# Interface edits in a minibinder against an Aspergillaceae CENP-V/GFA domain protein

The target is a CENP-V/GFA domain-containing protein from Aspergillaceae, possibly one domain of a longer chain.

Target sequence: MHTGSCLCQAVRYEYQGEPVQKSICHCLTCRKLCSGASTNILIPSALFNLTSGKVKHYTVTHESGMHLTASFCEHCGVLLYKTADDPAFECMVVLQVGTLDEPDTFDRAAPDTEQYIGYRAKWRPPLEYAAQKEGFS

Starting minibinder, 92 residues: YRELFREFRQLYRAIPANPDNPEDTEEDIERLQRLAARLEELIEELEEEVEEEEEEEGEETEAERFRIRLRRRVLQSMLEVIEQLIRAKRQQ

This is the structural model for those sequences.
Amino acid sequence: MHTGSCLCQAVRYEYQGEPVQKSICHCLTCRKLCSGASTNILIPSALFNLTSGKVKHYTVTHESGMHLTASFCEHCGVLLYKTADDPAFECMVVLQVGTLDEPDTFDRAAPDTEQYIGYRAKWRPPLEYAAQKEGFS
Amino acid sequence: YRELFREFRQLYRAIPANPDNPEDTEEDIERLQRLAARLEELIEELEEEVEEEEEEEGEETEAERFRIRLRRRVLQSMLEVIEQLIRAKRQQ
């Protein structure tokens, strides 16, 4: 069992199991949502649960055409997770790894994939151990 | 697939709240085992679907392979959790 929370602690969550995927996404949507790129783990939504508080939602049309919903704390503004209506992401939540509570969980979230690498900033070298993808796949 | 997620979610949330009744423990194990069997069946179906997609090439095929592989990983993660729950219940 792993837990996460926003900066002000009003929103808390838990999940079980290992991440289905660990990624950095350089897409333009994540550039804005996360100030440069997002660092994500994918968790089955059935294994994910909000345990305290409520999130606010903001839905945008992603450059892939899917509808991406950002879920964030209305008090402190921290983005906790994203969901999408693309069949590939059905029944999953995309957790922002910086919201994880455990001290070394962020270090263990080393991405296995970098996505939308065409938008990666030139001052940001690729992770040599991660698969490099032009899109999500 | 969505029906399976709904059933899993109901069972997953109920198990921690029902810790020490022996009759409920055996029933919970049986429900978990049936769900595991359904997950294994879906995983097999997805593996067959991957084999069919390998006969085709192109961008649509790559996107479909990604979708199927991701869904398979999701089901495998859920199955692993069910197996952990069964083990925990048997230790009670």
């Amino acid at each position: 069992m792993h837990t996460g929370s926003c900066l002000c602690q009003a929103v808390r969550y838990e999940y079980q199991g290992e991440p289905v995927q660990k990624s950095i996404c350089h897409c333009l949507t994540c550039r804005k949502l996360c100030s440069g790129a997002s660092t994500n783990i994918l968790i089955p939504s059935a294994l994910f649960n909000l345990t305290s508080g409520k999130v606010k939602h903001y839905t945008v049309t992603h450059e892939s055409g899917m509808h991406l919903t950002a879920s964030f704390c209305e008090h402190c503004g921290v983005l906790l997770y994203k969901t999408a209506d693309d069949p590939a992401f059905e029944c999953m939540v995309v957790l922002q790894v910086g919201t994880l509570d455990e001290p070394d969980t962020f270090d263990r979230a080393a991405p296995d994939t970098e996505q939308y690498i065409g938008y990666r900033a030139k001052w940001r070298p690729p992770l040599e151990y991660a698969a490099q993808k032009e899109g999500f796949s | 697939y969505r029906e399976l997620f709904r059933e899993f979610r109901q069972l997953y949330r109920a198990i921690p709240a029902n810790p020490d009744n022996p009759e409920d423990t055996e029933e919970d194990i049986e429900r978990l085992q049936r769900l595991a069997a359904r997950l294994e069946e879906l995983i097999e179906e997805l593996e067959e679907e991957v084999e069919e997609e390998e006969e085709e090439e192109g961008e649509e095929t790559e996107a479909e392979r990604f979708r199927i592989r991701l869904r398979r990983r999701v089901l495998q993660s859920m199955l692993e959790v069910i197996e952990q729950l069964i083990r925990a219940k048997r230790q009670q």

The site on the target includes a largely nonpolar patch formed by Val20, Leu42, Pro44, Ala46, Leu47 and Met92. Around it lie loop residues Gln16 to Glu18, Asp86 to Cys91, Phe136 and Ser137. The binder meets this surface mainly with its first and third helices. All structures and changes in binding described here are calculated, not measured.

Each mutant is made from, and compared with, the best design so far. Edited residues always belong to the binder, and the residues they contact belong to the target.

1. The first mutant combines Phe5→Asp and Arg73→Glu. Phe5, in helix 1, lies against target Pro44, Ala46 and Cys91, while Arg73, in helix 3, rests on Val20. The pair is predicted to be tolerated, without a gain, and is not kept. Asp5 retains only Cys91, Glu73 still meets Val20, and binder Arg9 gains a side-chain hydrogen bond to target Ser45. That bond may offset the lost aromatic packing.

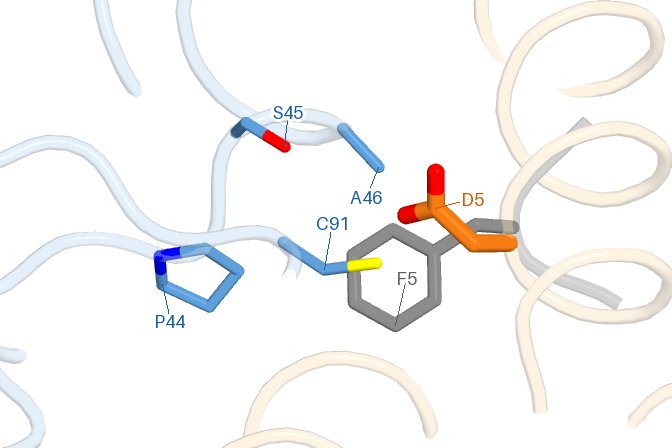
Phe5→Asp beside target Pro44, Ser45, Ala46 and Cys91, with the old side chain in gray, the new one in orange and target residues in blue. Here and below, any dashes link polar atoms that lie close in one sampled model; the text counts only contacts that most of the models share.

2. Phe8→Met alters a helix 1 residue that covers target Ala46 and Leu47, and Leu70→Ile alters a helix 3 residue seated among Val20, Leu42, Phe89 and Met92. Predicted affinity falls, and both edits are dropped. Met8 keeps its partners, but Ile70 reaches only Val20, and a new hydrogen bond from binder Arg73 to the Val20 backbone does not compensate. Isoleucine branches close to the backbone and probably fits this hollow poorly, although a cost from Met8 cannot be excluded.

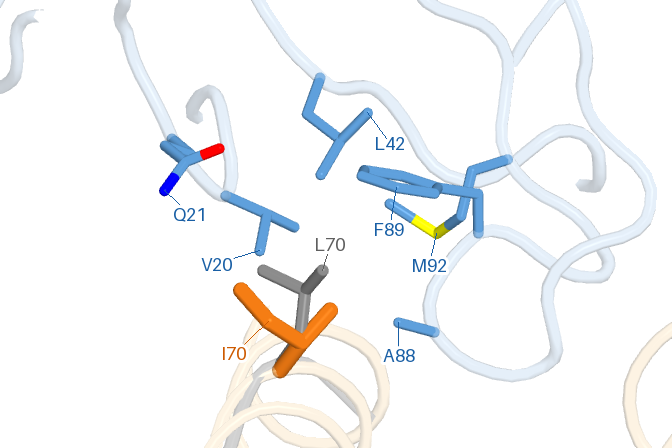
Leu70→Ile with target Val20, Leu42, Phe89 and Met92.

3. Tyr1→Lys, Arg71→Ile and Ser77→Met are made together. Tyr1 touches target Cys91, Arg71 forms a salt bridge with Glu90, and Ser77 only grazes Gly17, Glu18, Pro44 and Leu47. The combination is predicted to be severely damaging and is discarded. No reliable binding arrangement emerges, so new contacts cannot be assigned. Loss of the salt bridge or crowding by the long methionine could be responsible.

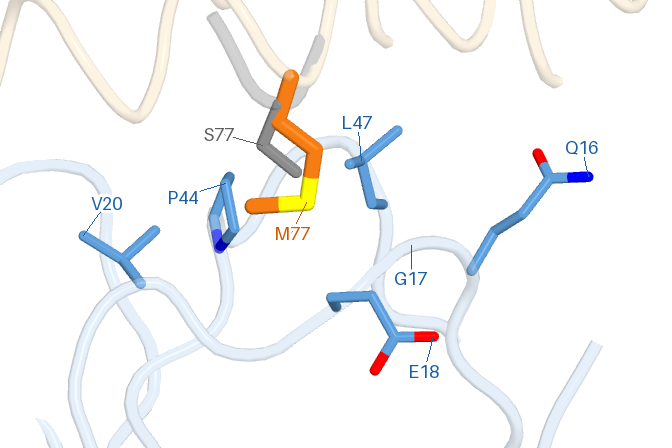
Ser77→Met among target Gly17, Glu18, Pro44 and Leu47.

4. Glu62→Lys reverses a charge in helix 3, at a position that just brushes target Ser137. Predicted affinity is essentially unchanged, and Glu62 stays. The lysine makes the same marginal contact, while binder Tyr12 picks up packing against target Leu47. This edge position appears indifferent to the sign of its charge.

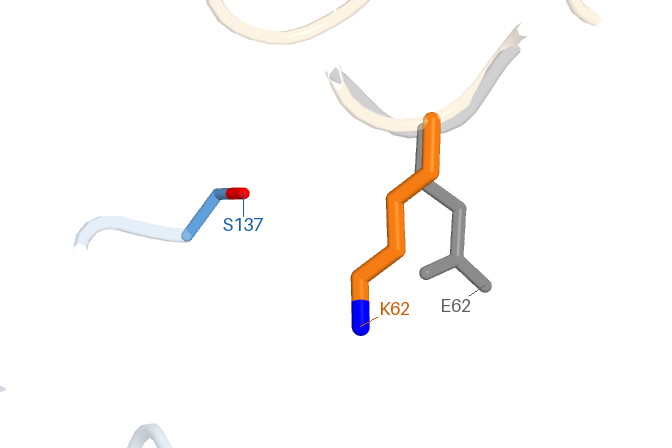
Glu62→Lys near target Ser137.

5. Phe5→Gln replaces the ring that lies on target Pro44, Ala46 and Cys91 with a neutral amide. The edit is predicted to be advantageous, and the mutant becomes the best design so far. Gln5 contacts only Cys91, and binder Arg9 gains a hydrogen bond to target Ser45. Mutant 1 shows much the same pattern without a gain, so contacts alone do not explain the result. An uncharged side chain may suit this spot better than aspartate, though Glu73 complicates that comparison.

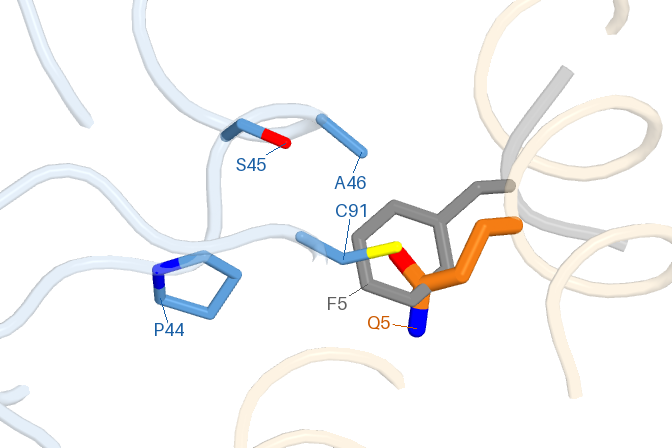
Phe5→Gln beside target Pro44, Ser45, Ala46 and Cys91.

6. Arg73→Tyr and Val81→Ile both lie in helix 3. Here Arg73 rests on target Val20 and hydrogen-bonds to its backbone, and Val81 sits against Gln16 and Leu47. The calculation strongly disfavors the mutant, and neither edit is retained. The binder has no dependable placement on the target. A rigid ring at 73 or an extra methyl group at 81 may keep the helix from seating, but the two effects cannot be separated.

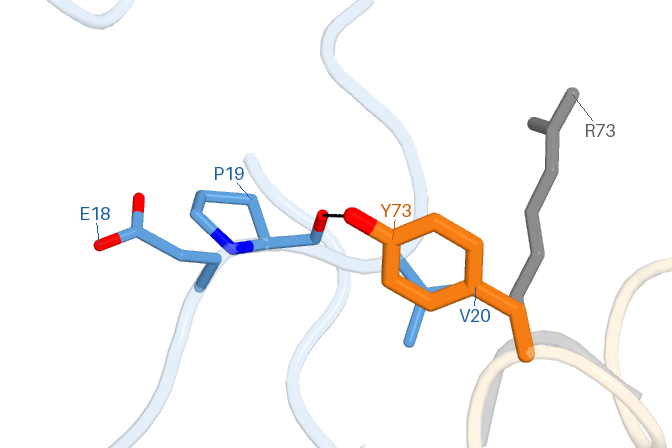
Arg73→Tyr near target Glu18, Pro19 and Val20.

7. Ala63→Tyr and Ser77→Thr enlarge two small helix 3 residues. Ala63 scarcely reaches target Ser137, and Ser77 lies loosely by Gly17, Glu18, Pro44 and Leu47. Together they are predicted to stabilize the complex, and both are carried forward. Tyr63 packs against Asp86 and Ala88 and hydrogen-bonds to Asp86 and the Ala88 backbone. Thr77 settles onto Gly17 and Pro44, while binder Arg9 loses its bond to target Ser45. Both new side chains plausibly fill unused space, and either may account for the gain.

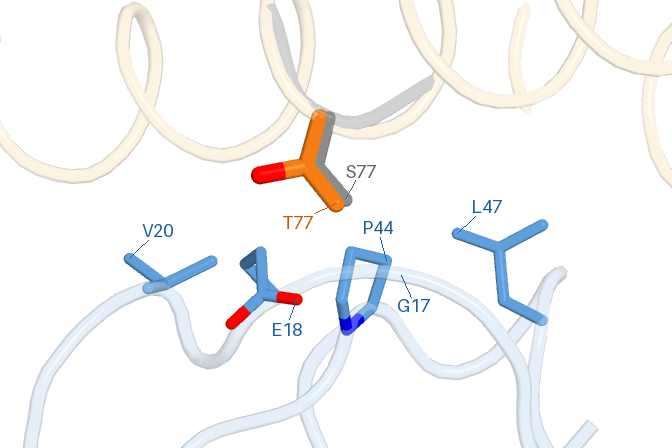
Ser77→Thr with target Gly17, Glu18, Pro44 and Leu47.

8. The next mutant carries Pro16→Met, Leu70→Met and Glu80→Gly. Binder Pro16 and Glu80 have no consistent target contact, whereas Leu70 now lies against Leu42, Phe89 and Met92. This design is expected to be a stronger binder and becomes the best design so far. Met70 spans Val20, Gln21, Phe89 and Met92, and binder Thr77 gains a hydrogen bond to the target Glu18 backbone. Met16 skims target Met1 and Gln16, and Gly80 stays out of contact. A flexible, unbranched chain at 70 may follow the hollow better, but its contribution is not isolated.

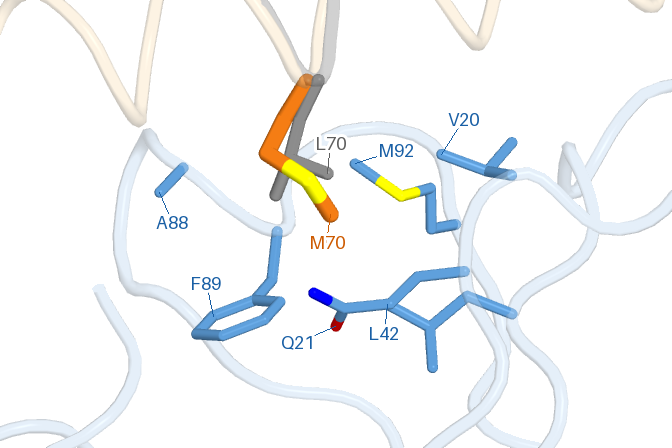
Leu70→Met among target Val20, Gln21, Leu42, Phe89 and Met92.

9. Pro22→Gly changes a helix 2 residue with no regular target partner, and Phe66→His changes a helix 3 ring that contacts Ala88, Phe89, Phe136 and Ser137. The calculation is neutral toward the pair, which is not adopted. Gly22 remains off the interface, His66 keeps only Ser137, and binder Met70 loses target Phe89. The lost packing seems either to matter little or to be balanced by the glycine.

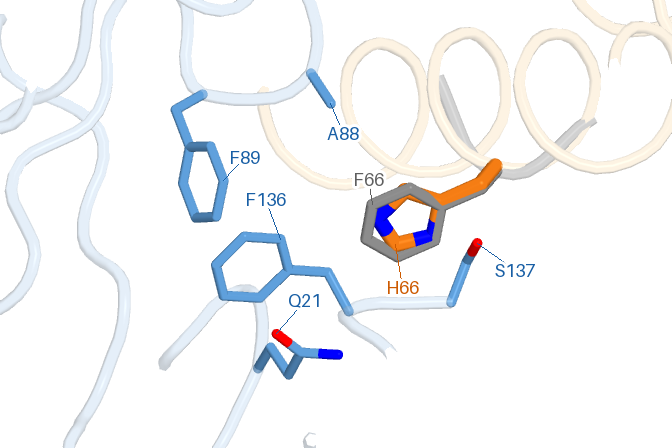
Phe66→His beside target Ala88, Phe89, Phe136 and Ser137.

10. Phe66→His is now made alone, again replacing the ring that meets target Ala88, Phe89, Phe136 and Ser137. It is predicted to be tolerated, with no advantage, so Phe66 remains. As before, the histidine touches only Ser137 and binder Met70 parts from target Phe89. No compensation from Gly22 is therefore needed, and the extensive packing of Phe66 apparently adds little over a smaller, more polar ring.

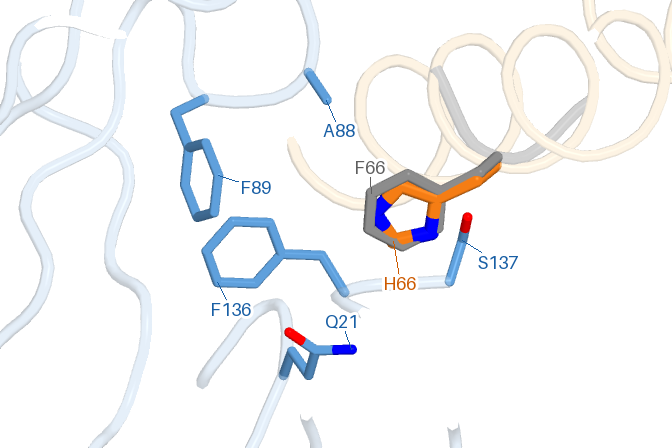
Phe66→His as a single edit, with target Ala88, Phe89, Phe136 and Ser137.

11. Glu47→Gln removes a charge from helix 2, where the glutamate makes no lasting contact with the target. Predicted affinity holds steady, and the edit is not kept. Gln47 also lies outside the interface, which probably explains the lack of effect.

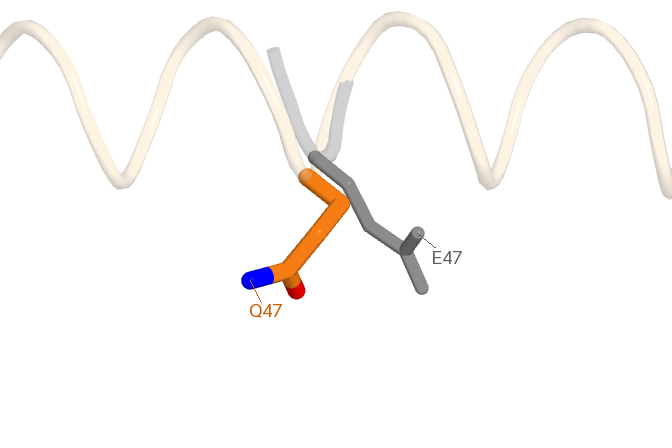
Glu47→Gln, with no target residue close enough to be drawn.

12. Phe66→Tyr, Arg71→Ala and Arg73→Lys all fall in helix 3. Phe66 meets target Ala88, Phe89, Phe136 and Ser137, Arg71 pairs with Glu90, and Arg73 lies on Val20. Predicted affinity falls sharply, and the mutant is set aside. Tyr66 preserves its packing and adds a hydrogen bond to Gln21, and Lys73 stays on Val20, but Ala71 loses the target altogether. Binder Arg9 gains a bond to the target Phe48 backbone, while binder Tyr12, Arg13 and Met70 lose target Leu47, Asn49 and Phe89, respectively. The missing salt bridge is the likeliest cause, and mutant 3 also lacks Arg71.

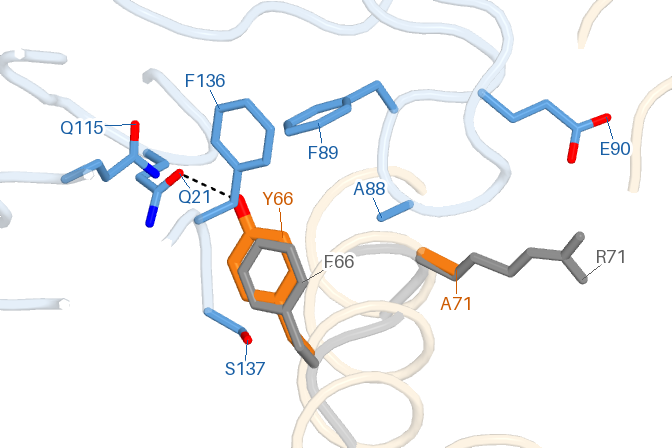
Phe66→Tyr and Arg71→Ala with target Gln21, Ala88, Phe89, Glu90 and Phe136.

13. Glu30→Thr and Glu40→Arg, at helix 2 positions clear of the target, accompany Met78→Gly, which removes a helix 3 side chain resting on Pro44. The set is predicted to be tolerated but brings no benefit and is not retained. Thr30 and Arg40 stay out of contact, and Gly78 only skims Leu47. Binder Phe8 loses target Ala46, while binder Arg73 gains a hydrogen bond to the target Val20 backbone. The Met78 contact thus appears dispensable in this combination.

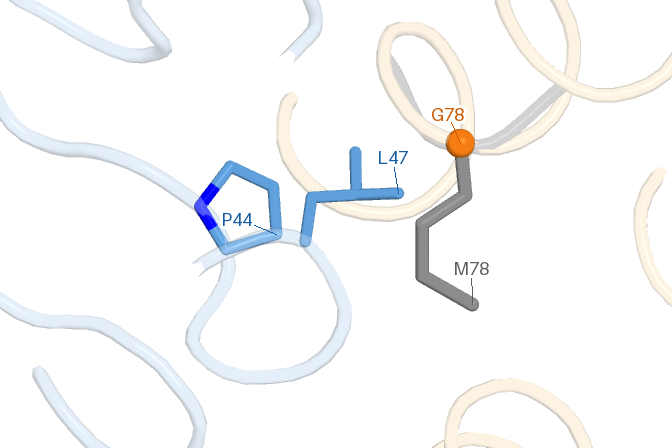
Met78→Gly near target Pro44 and Leu47.

14. Arg9→Glu and Arg67→Val remove two positive charges. In this design Arg9 leans on target Ala46, and Arg67 on Pro87 and Ala88. The mutant is expected to bind about as well as the best design so far, which stays in place. Both replacements keep those partners, although binder Tyr63 no longer packs on target Ala88. These arginines probably contribute through their hydrocarbon stems more than their charges.

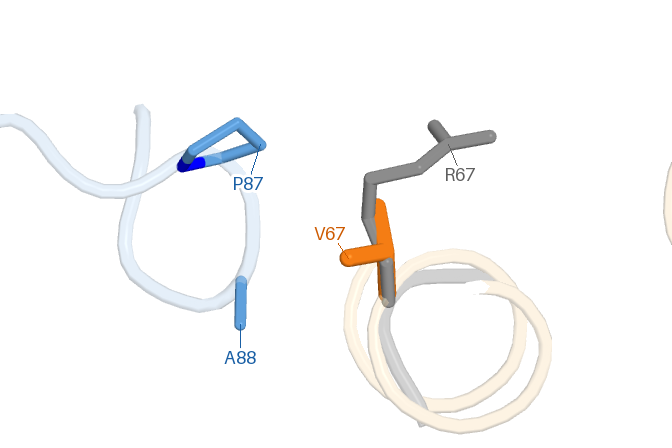
Arg67→Val against target Pro87 and Ala88.

15. Tyr12→Ala and Met70→Val shorten a residue in each contacting helix. Tyr12 hydrogen-bonds to target Gln16 and lies against it and Leu47, while Met70 spans Val20, Gln21, Phe89 and Met92. The edits are predicted to destabilize the complex greatly and are discarded. Ala12 has no steady partner, and Val70 only grazes Val20, Leu42, Ala88 and Met92. Binder Thr77 and Met78 also lose target Pro44. Either truncation could loosen the interface, and valine repeats the pattern of mutant 2, with another β-branched residue underfilling the hollow.

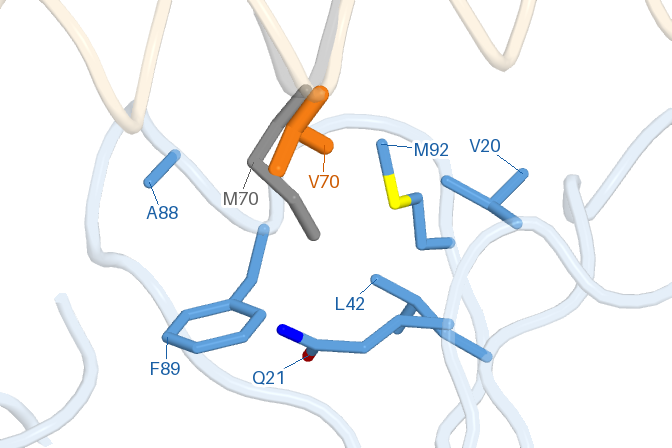
Met70→Val among target Val20, Gln21, Leu42, Phe89 and Met92.

16. Arg2→Tyr, Phe66→Tyr and Arg67→Gln are combined. Arg2 forms a salt bridge with target Glu90, Phe66 contacts Ala88, Phe89, Phe136 and Ser137, and Arg67 covers Pro87 and Ala88. Predicted affinity barely moves, and none of the edits is kept. Tyr2 hydrogen-bonds to Glu90 and packs against it and Cys91. Tyr66 and Gln67 preserve the old packing, with Tyr66 again bonding to Gln21. Binder Arg13 and Met70 lose target Asn49 and Phe89, as in mutant 12. Those losses and Tyr66 are therefore unlikely to explain that mutant's predicted decline, which points to Ala71 or possibly Lys73.

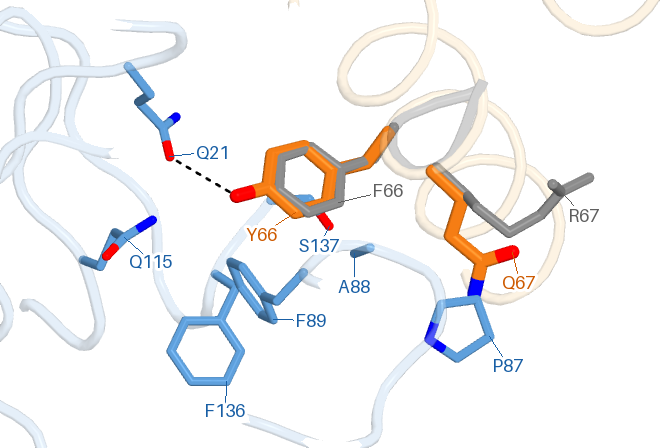
Phe66→Tyr and Arg67→Gln with target Gln21, Pro87, Ala88, Phe89 and Phe136.

17. Glu3→Ala trims a helix 1 residue that has no persistent contact with the target. The calculation neither favors nor disfavors it, and Glu3 stays. The alanine likewise finds no partner, consistent with a position that plays little part in the interface.

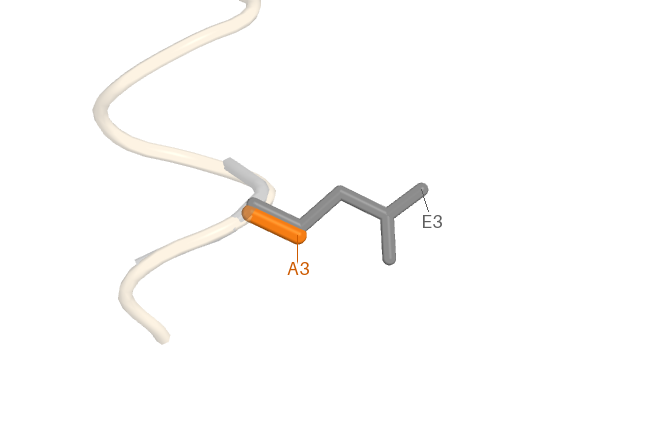
Glu3→Ala, with no target residue near enough to appear.

The best design overall is mutant 8, which carries Phe5→Gln, Pro16→Met, Ala63→Tyr, Leu70→Met, Ser77→Thr and Glu80→Gly. It is expected to be a much stronger binder than the starting design, and its interface is modelled with confidence.

Final sequence: YRELQREFRQLYRAIMANPDNPEDTEEDIERLQRLAARLEELIEELEEEVEEEEEEEGEETEYERFRIRMRRRVLQTMLGVIEQLIRAKRQQ

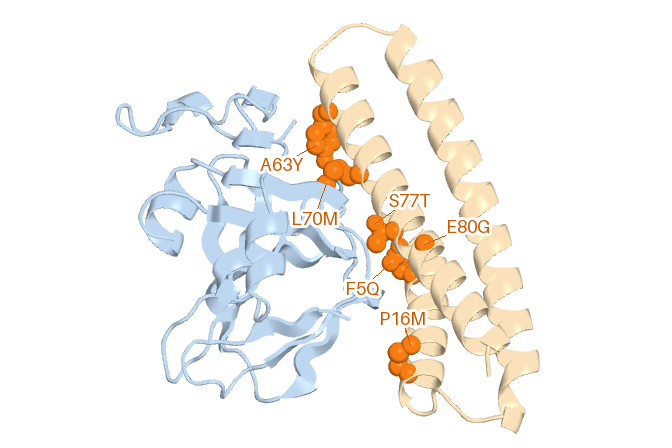
The final complex, with the target in pale blue, the binder in pale orange and side chains that differ from the start as orange spheres.

For this target, the predictions favor a helix 3 that fits closely over the nonpolar patch and is held by polar contacts on either side. Binder position 70 suits methionine, or leucine, reaching target Phe89 and Met92, beside the unedited Val74 on target Val20, Pro44 and Met92. The favored design also has a compact threonine at 77 against target Gly17 and Pro44, a tyrosine at 63 bonded to target Asp86, and an arginine at 71 paired with target Glu90. In helix 1, it retains Phe8 and Tyr12 over target Leu47, with Tyr12 bonded to target Gln16. Glutamine is preferred to phenylalanine at position 5, the only predicted gain traced to a single edit.

Binder positions 2, 9, 62, 66, 67 and 78 accept the substitutions tried with little predicted effect, as do the noncontacting positions 3, 22, 30, 40 and 47. The predictions argue against β-branched residues at 70, removal of Arg71 or Tyr12, and added bulk such as Tyr73, Met77 or Ile81. Each of these cautions rests on mutants with several edits, so the individual costs remain uncertain.